# Antibody Fv variants against an AsnC/Lrp ligand binding domain

The target is the transcription regulator AsnC/Lrp ligand binding domain-containing protein.

Target sequence: MPVLAFIFIECTVGKAKDVAKKIAKISGVRISHAVTGAYDTIALIEAPDVNALGTTVVSKIQAVPGVLRTSTNVVVE

Starting Fv, with heavy and light chains each numbered sequentially: VH: QVQLQESGPGLVKPSQTLSLTCSFSGFSLSDYDMDVGWIRQPSGKGLEWLAHIDQLDDKYYNPSLKSRLTISKDTSKNQVSLKITSVTAADTAVYFCAHLKNLYFKFDYWGQGTLVTVSS VL: DIQMTQSTSSLSASVGDRVTITCRASQSIYDDLNWYQQKPGKAVKLLIYYAKKLQSGVPSRFSGSGSGTDYTLTISSLQQEDFATYFCQQGEGIPLTFGQGTKLEIK

Backbone model:
Amino acid sequence: MPVLAFIFIECTVGKAKDVAKKIAKISGVRISHAVTGAYDTIALIEAPDVNALGTTVVSKIQAVPGVLRTSTNVVVE
Amino acid sequence: QVQLQESGPGLVKPSQTLSLTCSFSGFSLSDYDMDVGWIRQPSGKGLEWLAHIDQLDDKYYNPSLKSRLTISKDTSKNQVSLKITSVTAADTAVYFCAHLKNLYFKFDYWGQGTLVTVSS
Amino acid sequence: DIQMTQSTSSLSASVGDRVTITCRASQSIYDDLNWYQQKPGKAVKLLIYYAKKLQSGVPSRFSGSGSGTDYTLTISSLQQEDFATYFCQQGEGIPLTFGQGTKLEIK
Repeated sequence: MPVLAFIFIECTVGKAKDVAKKIAKISGVRISHAVTGAYDTIALIEAPDVNALGTTVVSKIQAVPGVLRTSTNVVVE
Repeated sequence: QVQLQESGPGLVKPSQTLSLTCSFSGFSLSDYDMDVGWIRQPSGKGLEWLAHIDQLDDKYYNPSLKSRLTISKDTSKNQVSLKITSVTAADTAVYFCAHLKNLYFKFDYWGQGTLVTVSS
Repeated sequence: DIQMTQSTSSLSASVGDRVTITCRASQSIYDDLNWYQQKPGKAVKLLIYYAKKLQSGVPSRFSGSGSGTDYTLTISSLQQEDFATYFCQQGEGIPLTFGQGTKLEIK
């Protein structure tokens, strides 16, 4: 069953918009925007299961240049 | 049941703007993971993704044509439009619209296609 | 950008044959590969997604295999209605790209 997660992303200074654009091009990413506040980019992603969420989609996000840290917030229900 | 139908001009002269409309039913552009994309196929050649648009009005373009492409939507009419400026003979193709799911980037439902010929 | 290559542009086979069609990506695509069937005058049809998953309504004689950069579509027992052109397409990321197509002709 597919799972949804919000990924809160810290970026290197000045990279939030570029990171958001690169993340939007990854399979399963529904929303990707640079934001204000405690984090620099927020994405909403869908994965086929929890394992794919962690090993495939999130690992691809962490590989994007300018990504410092990610926080995965799985949508409940 | 998802259905899509392309509408286009048939014939366009070089240097003009090609306008295409995709009319669809069975889903809403306001729903997550219910995107619409455009793909073209020149005669005897392969398929080329052109653009797609999501429920947030974010637009994604093939970088090889990006400066010439404009995609837009009218959610209330269940329509997505594509414009291609400054057309040449190289833009002669069958144009398809298709439903695109962001998970796997799969085109799970396609229109039948509409032929557009660029000729003097 | 990820290039998709179908090295065989056409192949001939007989009804009942086992047919394989190959597709190669220029870099790893992590099983994000889709297969499509195109017949003249008909809408393009999704057959296989995520390398191996069968789309709803597609006959079980169609299957997908492969990993990394090398992927295969198999038709286990070719039927008359399978006479078509087959495309692979990577779903790893934008820009979305297709193979050139493989036309399957019946002897």

All structures here are predicted, and every outcome is computed from them rather than measured.

## Heavy CDR-H3 and the light-chain loops

The first design, heavy Y104H/light G91R, ranks far lower than the start. In the starting Fv, heavy Tyr104 in CDR-H3 lies against target Pro48, and both it and light Gly91 in CDR-L3 hydrogen-bond to target Ser27 through their backbones. The variant has no reliable predicted pose. Histidine may cover the proline less well, or arginine may not fit where glycine sits, but the two effects cannot be separated.

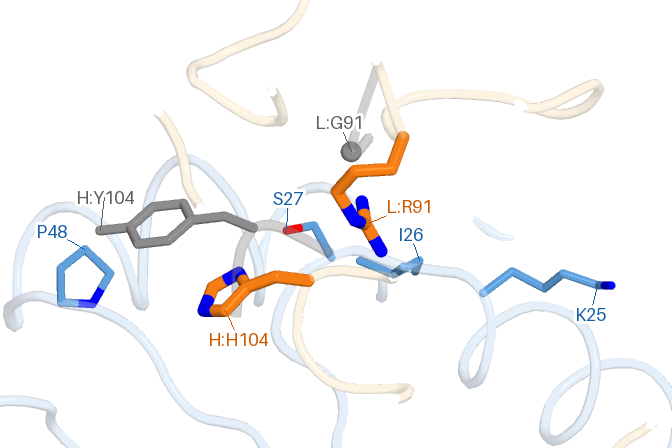
Heavy Y104H/light G91R, with old side chains in gray, new ones in orange, and target Lys25, Ile26, Ser27 and Pro48 in blue. These views use one predicted model apiece and draw its polar contacts as dashes; the text counts only contacts that most of the models share.

Light Y30D, in CDR-L1, also ranks far below the start. Light Tyr30 rests against target Lys60, whereas the aspartate variant cannot be placed with confidence. Although aspartate could in principle pair with lysine, the result suggests that a broad ring against the lysine's hydrocarbon stem is worth more here than an opposite charge.

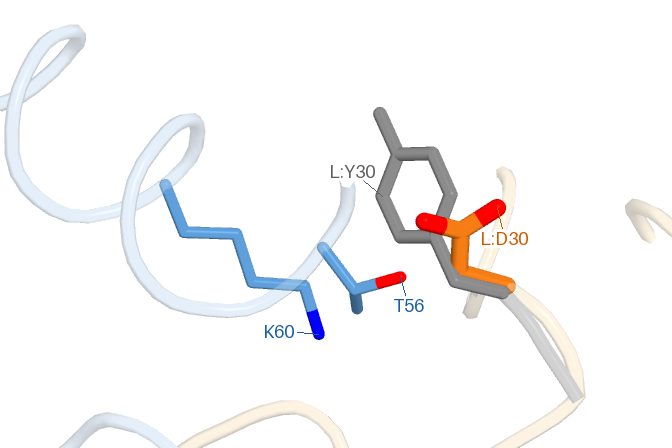
Light Y30D laid onto the starting pose, with target Thr56 and Lys60.

## Heavy CDR-H2 and CDR-H3

With heavy D58A in CDR-H2, the design ranks far lower than the start. Heavy Asp58 only grazes target His33, yet the alanine variant has no dependable pose. So slight a contact does not explain so large a loss.

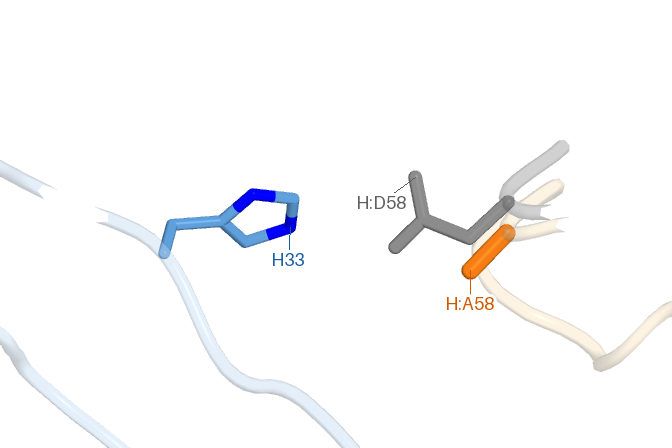
Heavy D58A laid onto the starting pose, with target His33.

Heavy L103R, in CDR-H3, puts the design far lower in the ranking. Heavy Leu103 sits against Glu46 and Ala47 on a target strand. Arginine might seem a natural partner for the glutamate, but no well-defined complex is predicted, which suggests that this spot suits compact nonpolar packing better than a long, charged side chain.

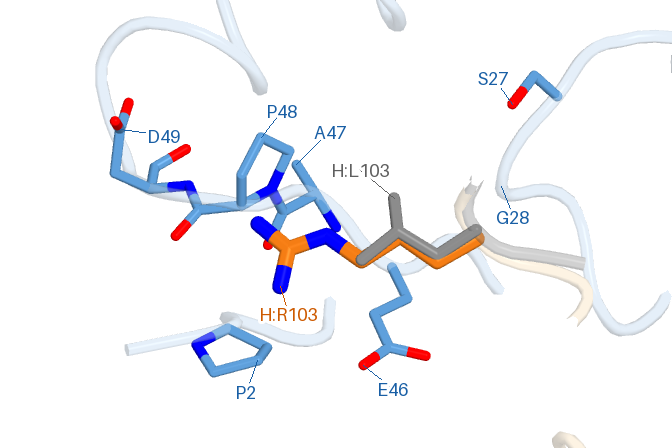
Heavy L103R laid onto the starting pose, with target residues including Glu46, Ala47 and Asp49.

At the same position, heavy L103H likewise ranks far lower than the start. The leucine's packing on target Glu46 and Ala47 again gives way to an uncertain pose. Histidine is mostly uncharged, so polarity or shape probably matters as well as charge. The start remains the running best.

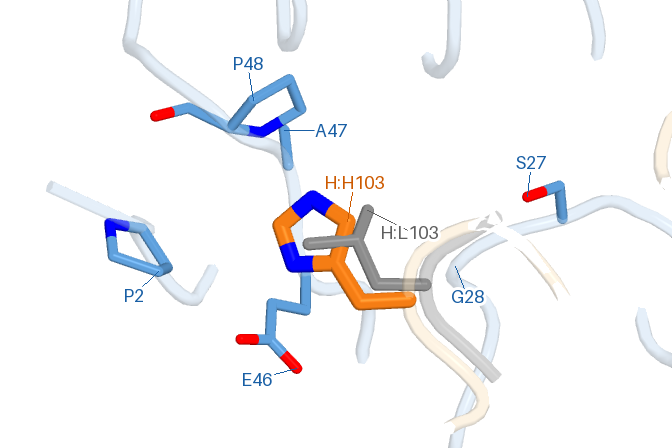
Heavy L103H laid onto the starting pose, with target residues including Glu46, Ala47 and Pro48.

## Light CDR-L3 beside target Lys25 and Lys60

Light E92T ranks far higher than the start and becomes the running best. Light Glu92 packs against target Lys60 and forms a salt bridge with it. Threonine gives up the salt bridge, keeps the packing and gains a backbone-to-backbone hydrogen bond with target Ser27.

Elsewhere, light Tyr30 now reaches target Thr55 and Ser59, and heavy Leu103 reaches target Pro48, while heavy Tyr32 and Leu56 lose contact with target Leu44 and Ile31, respectively. The shorter side chain plausibly lets CDR-L3 settle against the target loop. Light Asp32 already pairs with target Lys60, which may make a second acid dispensable.

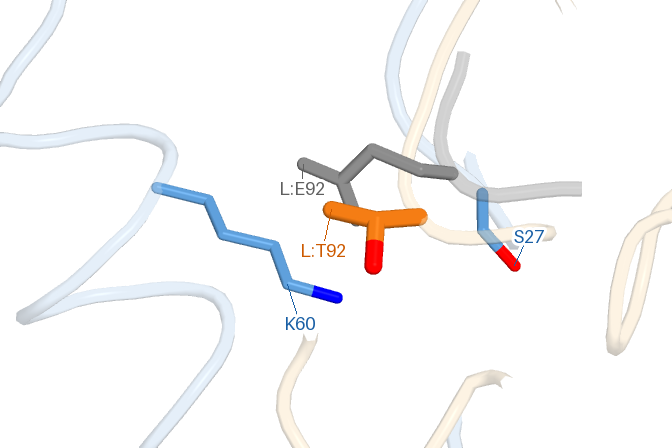
Light E92T with target Ser27 and Lys60.

Adding light I94N gives a design that ranks far lower than the new running best. Light Ile94 packs against target Lys25, and their backbones share a hydrogen bond. With asparagine, the Fv has no reliable placement. Asparagine could make the same backbone bond, so the loss of nonpolar packing is the likelier cause.

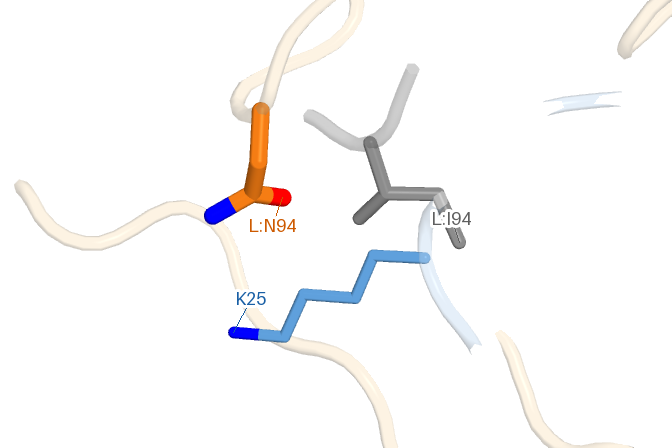
Light I94N with target Lys25.

## Heavy CDR-H3 along the target's Ser27 loop

Heavy F105L ranks far lower than the running best. Heavy Phe105 spans target Lys25, Ile26 and Ser27, whereas leucine reaches only Ser27. The contacts of heavy Leu103 with target Pro48 and of light Thr92 with target Lys60 also disappear. Hydrophobicity alone seems insufficient, and the ring's reach and flat face probably matter.

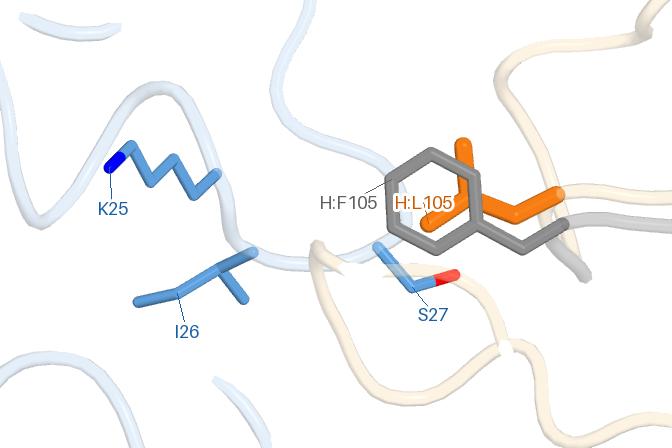
Heavy F105L with target Lys25, Ile26 and Ser27.

The design carrying heavy N102S ranks lower. Serine keeps the backbone hydrogen bonds that heavy Asn102 makes to target Ser27 and Gly28, but lacks its bond to the backbone of target Val29. Light Thr92 also comes away from target Lys60. Either loss may contribute, or serine may simply be too small to hold the loop in the same position.

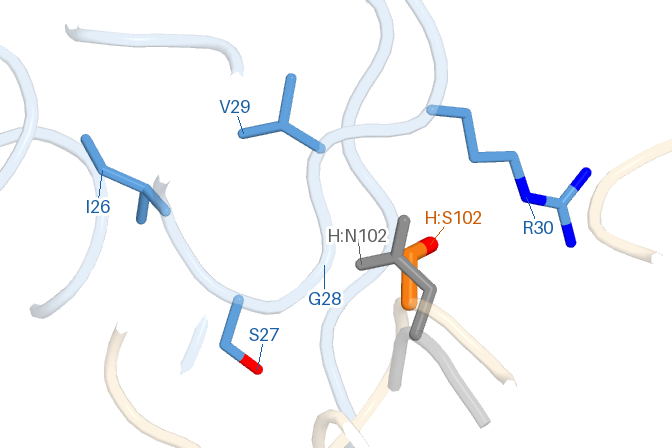
Heavy N102S with target Ile26 through Arg30.

A far lower rank follows from heavy Y104T. Tyrosine's packing on target Pro48 and its backbone bond to target Ser27 are gone, and threonine merely brushes target Ser27 and Gly28. Other contacts shift too, with heavy Tyr32 leaving target Arg30 for Ile31. The large ring appears to help seat CDR-H3 in a way that a short, branched side chain cannot.

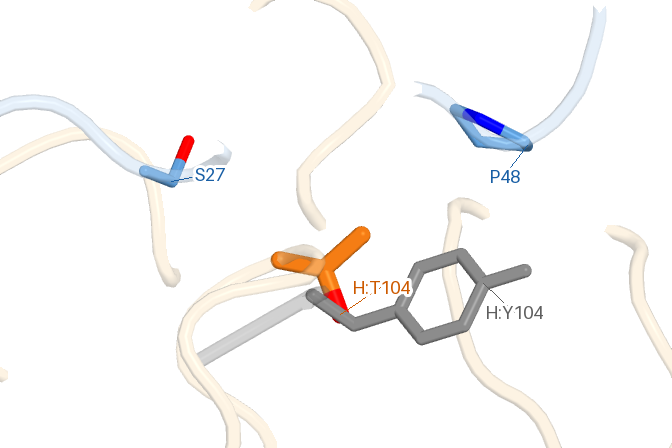
Heavy Y104T with target Ser27 and Pro48.

## Light CDR-L1 and CDR-L3 against the target helices

Light Y30R ranks far lower than the running best, which still carries only light E92T. Light Tyr30 covers target Thr55, Ser59 and Lys60, while the arginine variant yields no trustworthy pose. Repulsion from the lysine is possible, but aspartate also fares badly here, so loss of the aromatic surface better accounts for both results.

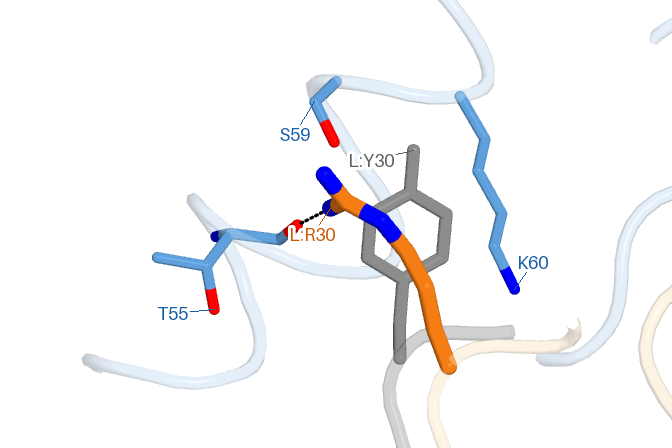
Light Y30R with target Thr55, Ser59 and Lys60.

With light G93I, the design ranks higher, and this edit joins light E92T in the running best. Light Gly93 scarcely meets target Lys25, whereas isoleucine packs against both Lys25 and Ile26. Adding nonpolar surface where there was no side chain apparently outweighs the contacts that heavy Leu103 loses with target Pro2 and Pro48.

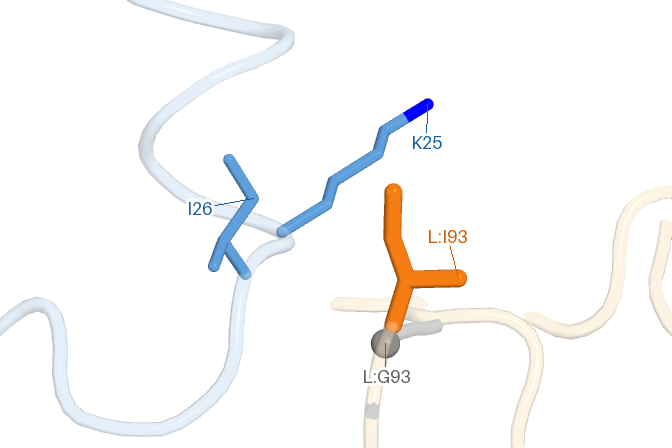
Light G93I with target Lys25 and Ile26.

## The nonpolar side chains of heavy CDR-H3

Heavy L103M/F105I ranks far lower than the running best. Heavy Leu103 lies on target Glu46 and Ala47, and heavy Phe105 on target Lys25 through Ser27, but their replacements leave the pose unresolved even though both are hydrophobic. Loss of the ring would fit the heavy F105L result, although the methionine's share is unknown.

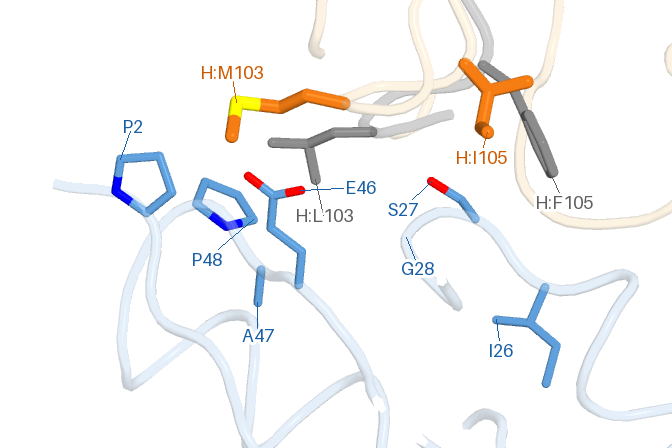
Heavy L103M/F105I laid onto the earlier design's pose, with target residues including Ile26, Ser27, Glu46 and Ala47.

## Light CDR-L3 and heavy CDR-H3 around the target loop

Light T92I lowers the design's rank. Like threonine, isoleucine makes the backbone bond to target Ser27 and packs against target Lys60, and heavy Leu103 even regains target Pro48. The contacts do not account for the drop. Taken with the glutamate of the starting Fv, it suggests a preference for a small, neutral, polar side chain.

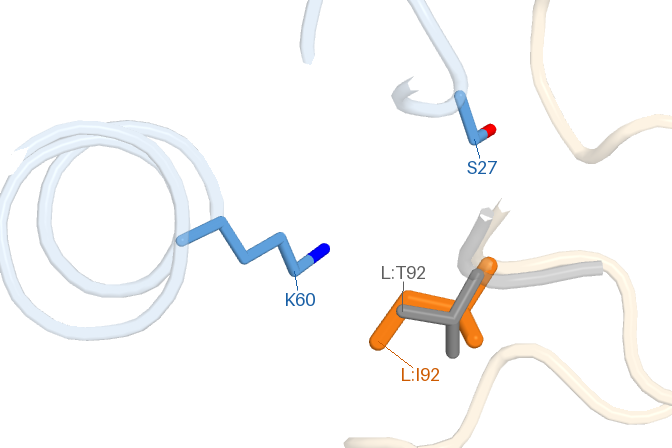
Light T92I with target Ser27 and Lys60.

The pair light T92F/I93Y also ranks lower than the running best. Light Phe92 keeps the contacts with target Ser27 and Lys60, and light Tyr93 those with target Lys25 and Ile26. However, heavy Tyr104 loses its backbone bond to target Ser27, and light Tyr30 no longer touches target Lys60. The added bulk may displace these neighbors, though neither edit can be blamed alone.

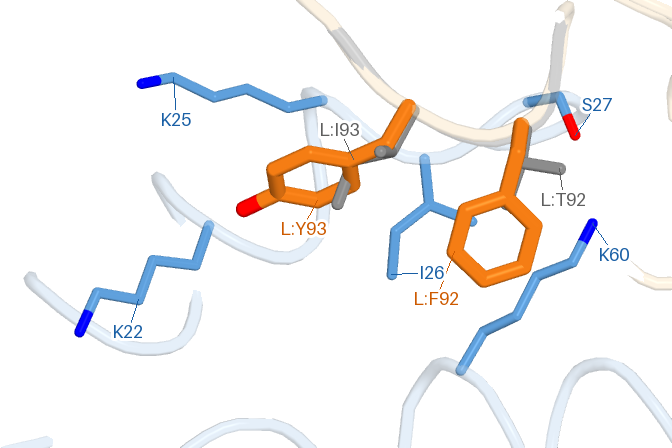
Light T92F/I93Y with target Lys22, Lys25, Ile26, Ser27 and Lys60.

Heavy N102K/light I93F ranks higher, and both edits pass into the running best. Heavy Lys102 keeps the backbone-to-backbone bond with target Gly28 and makes a backbone bond to target Ser27, while giving up asparagine's other contacts with target Gly28 and Val29. The Val29 bond is therefore not essential, at least in this combination. Light Phe93 lies against target Ile26 and Lys60, where isoleucine touched Lys25 and Ile26, so its ring may usefully bridge loop and helix. The gain cannot be assigned to either edit.

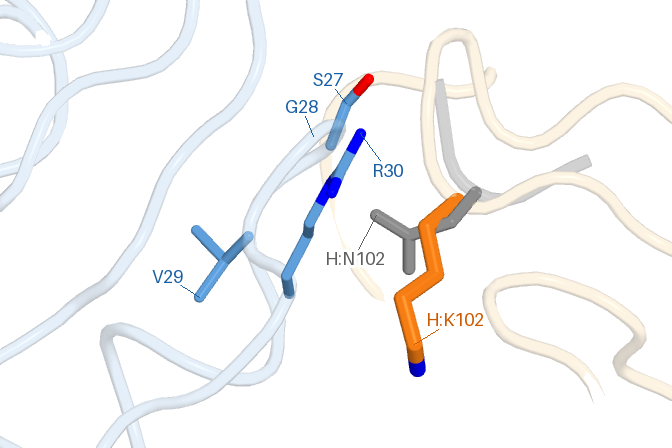
Heavy N102K with target Ser27, Gly28, Val29 and Arg30.

Against this running best, heavy L103F/light F93I ranks lower. Heavy Phe103 adds target Pro2 and Pro48 to the leucine's contacts with Glu46 and Ala47, and light Ile93 trades target Lys60 for Lys25. Heavy Asp33 is no longer close to the like-charged target Glu46, but heavy Lys102 and Tyr104 both lose their backbone bonds to target Ser27. Wider packing may come at the cost of how CDR-H3 sits, and either edit could be responsible.

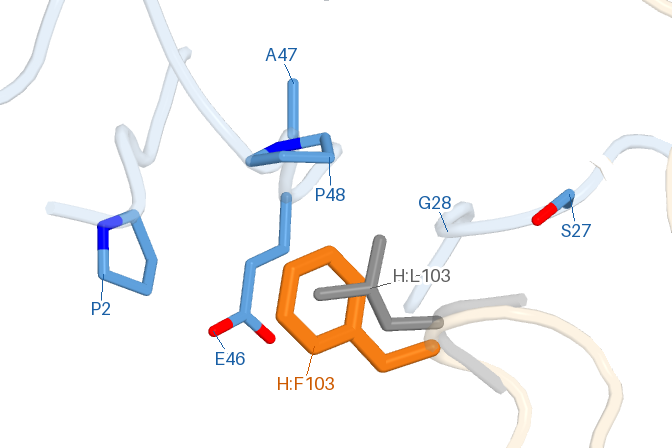
Heavy L103F with target residues including Pro2, Glu46, Ala47 and Pro48.

Light F93Y ranks about level with the running best and is not carried forward. Tyrosine lies against target Ile26 and Lys60 just as phenylalanine does, so the added hydroxyl seems to be tolerated without benefit. Heavy Lys102 loses its backbone bond to target Ser27 at little apparent cost.

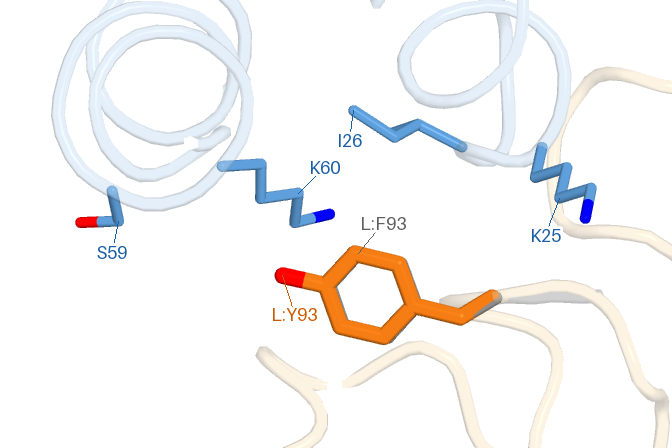
Light F93Y with target Lys25, Ile26, Ser59 and Lys60.

## The interface as a whole

The best design overall carries heavy N102K and light E92T/G93F. It ranks far higher than the start, and its interface is predicted with confidence.

Final Fv: VH: QVQLQESGPGLVKPSQTLSLTCSFSGFSLSDYDMDVGWIRQPSGKGLEWLAHIDQLDDKYYNPSLKSRLTISKDTSKNQVSLKITSVTAADTAVYFCAHLKKLYFKFDYWGQGTLVTVSS VL: DIQMTQSTSSLSASVGDRVTITCRASQSIYDDLNWYQQKPGKAVKLLIYYAKKLQSGVPSRFSGSGSGTDYTLTISSLQQEDFATYFCQQGTFIPLTFGQGTKLEIK

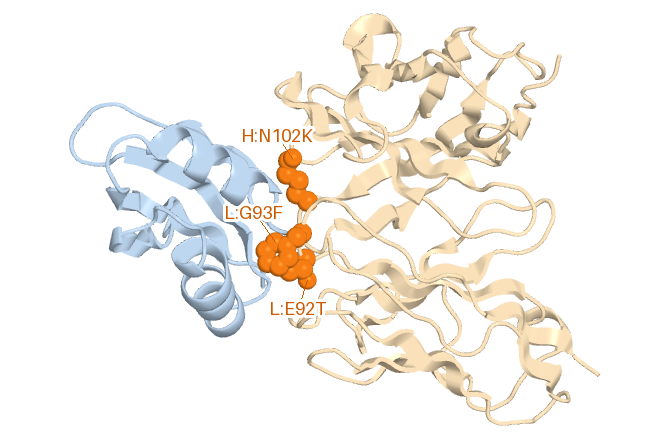
The final complex, with the target in pale blue, the Fv in pale orange, and the side chains of heavy N102K and light E92T/G93F as orange spheres.

The predictions favor a binder that holds target Lys25 through Gly28 with backbone hydrogen bonds, made here by heavy positions 102 and 104 and light positions 91, 92 and 94. Around these bonds they favor closely fitted packing. Aromatic rings suit heavy 105 over target Lys25 through Ser27, heavy 104 on target Pro48, and light 30 along target Thr55, Ser59 and Lys60. Leucine suits heavy 103 against target Glu46 and Ala47, and isoleucine suits light 94 against target Lys25.

Near target Lys60, the favored arrangement is a salt bridge from light Asp32, a small neutral threonine at light 92, and a large hydrophobic side chain at light 93. Phenylalanine and tyrosine serve about equally at that position when heavy 102 is lysine.

The predictions disfavor replacing the packing residues at light 30 or heavy 103 with charged ones, even when an opposite charge lies nearby. They also disfavor shrinking the CDR-H3 rings, placing histidine at heavy 103 or asparagine at light 94, enlarging light 92, and shortening heavy 102 to serine. Heavy Asp58 is favored over alanine despite its marginal contact, so a residue that hardly touches this target is not necessarily free to change.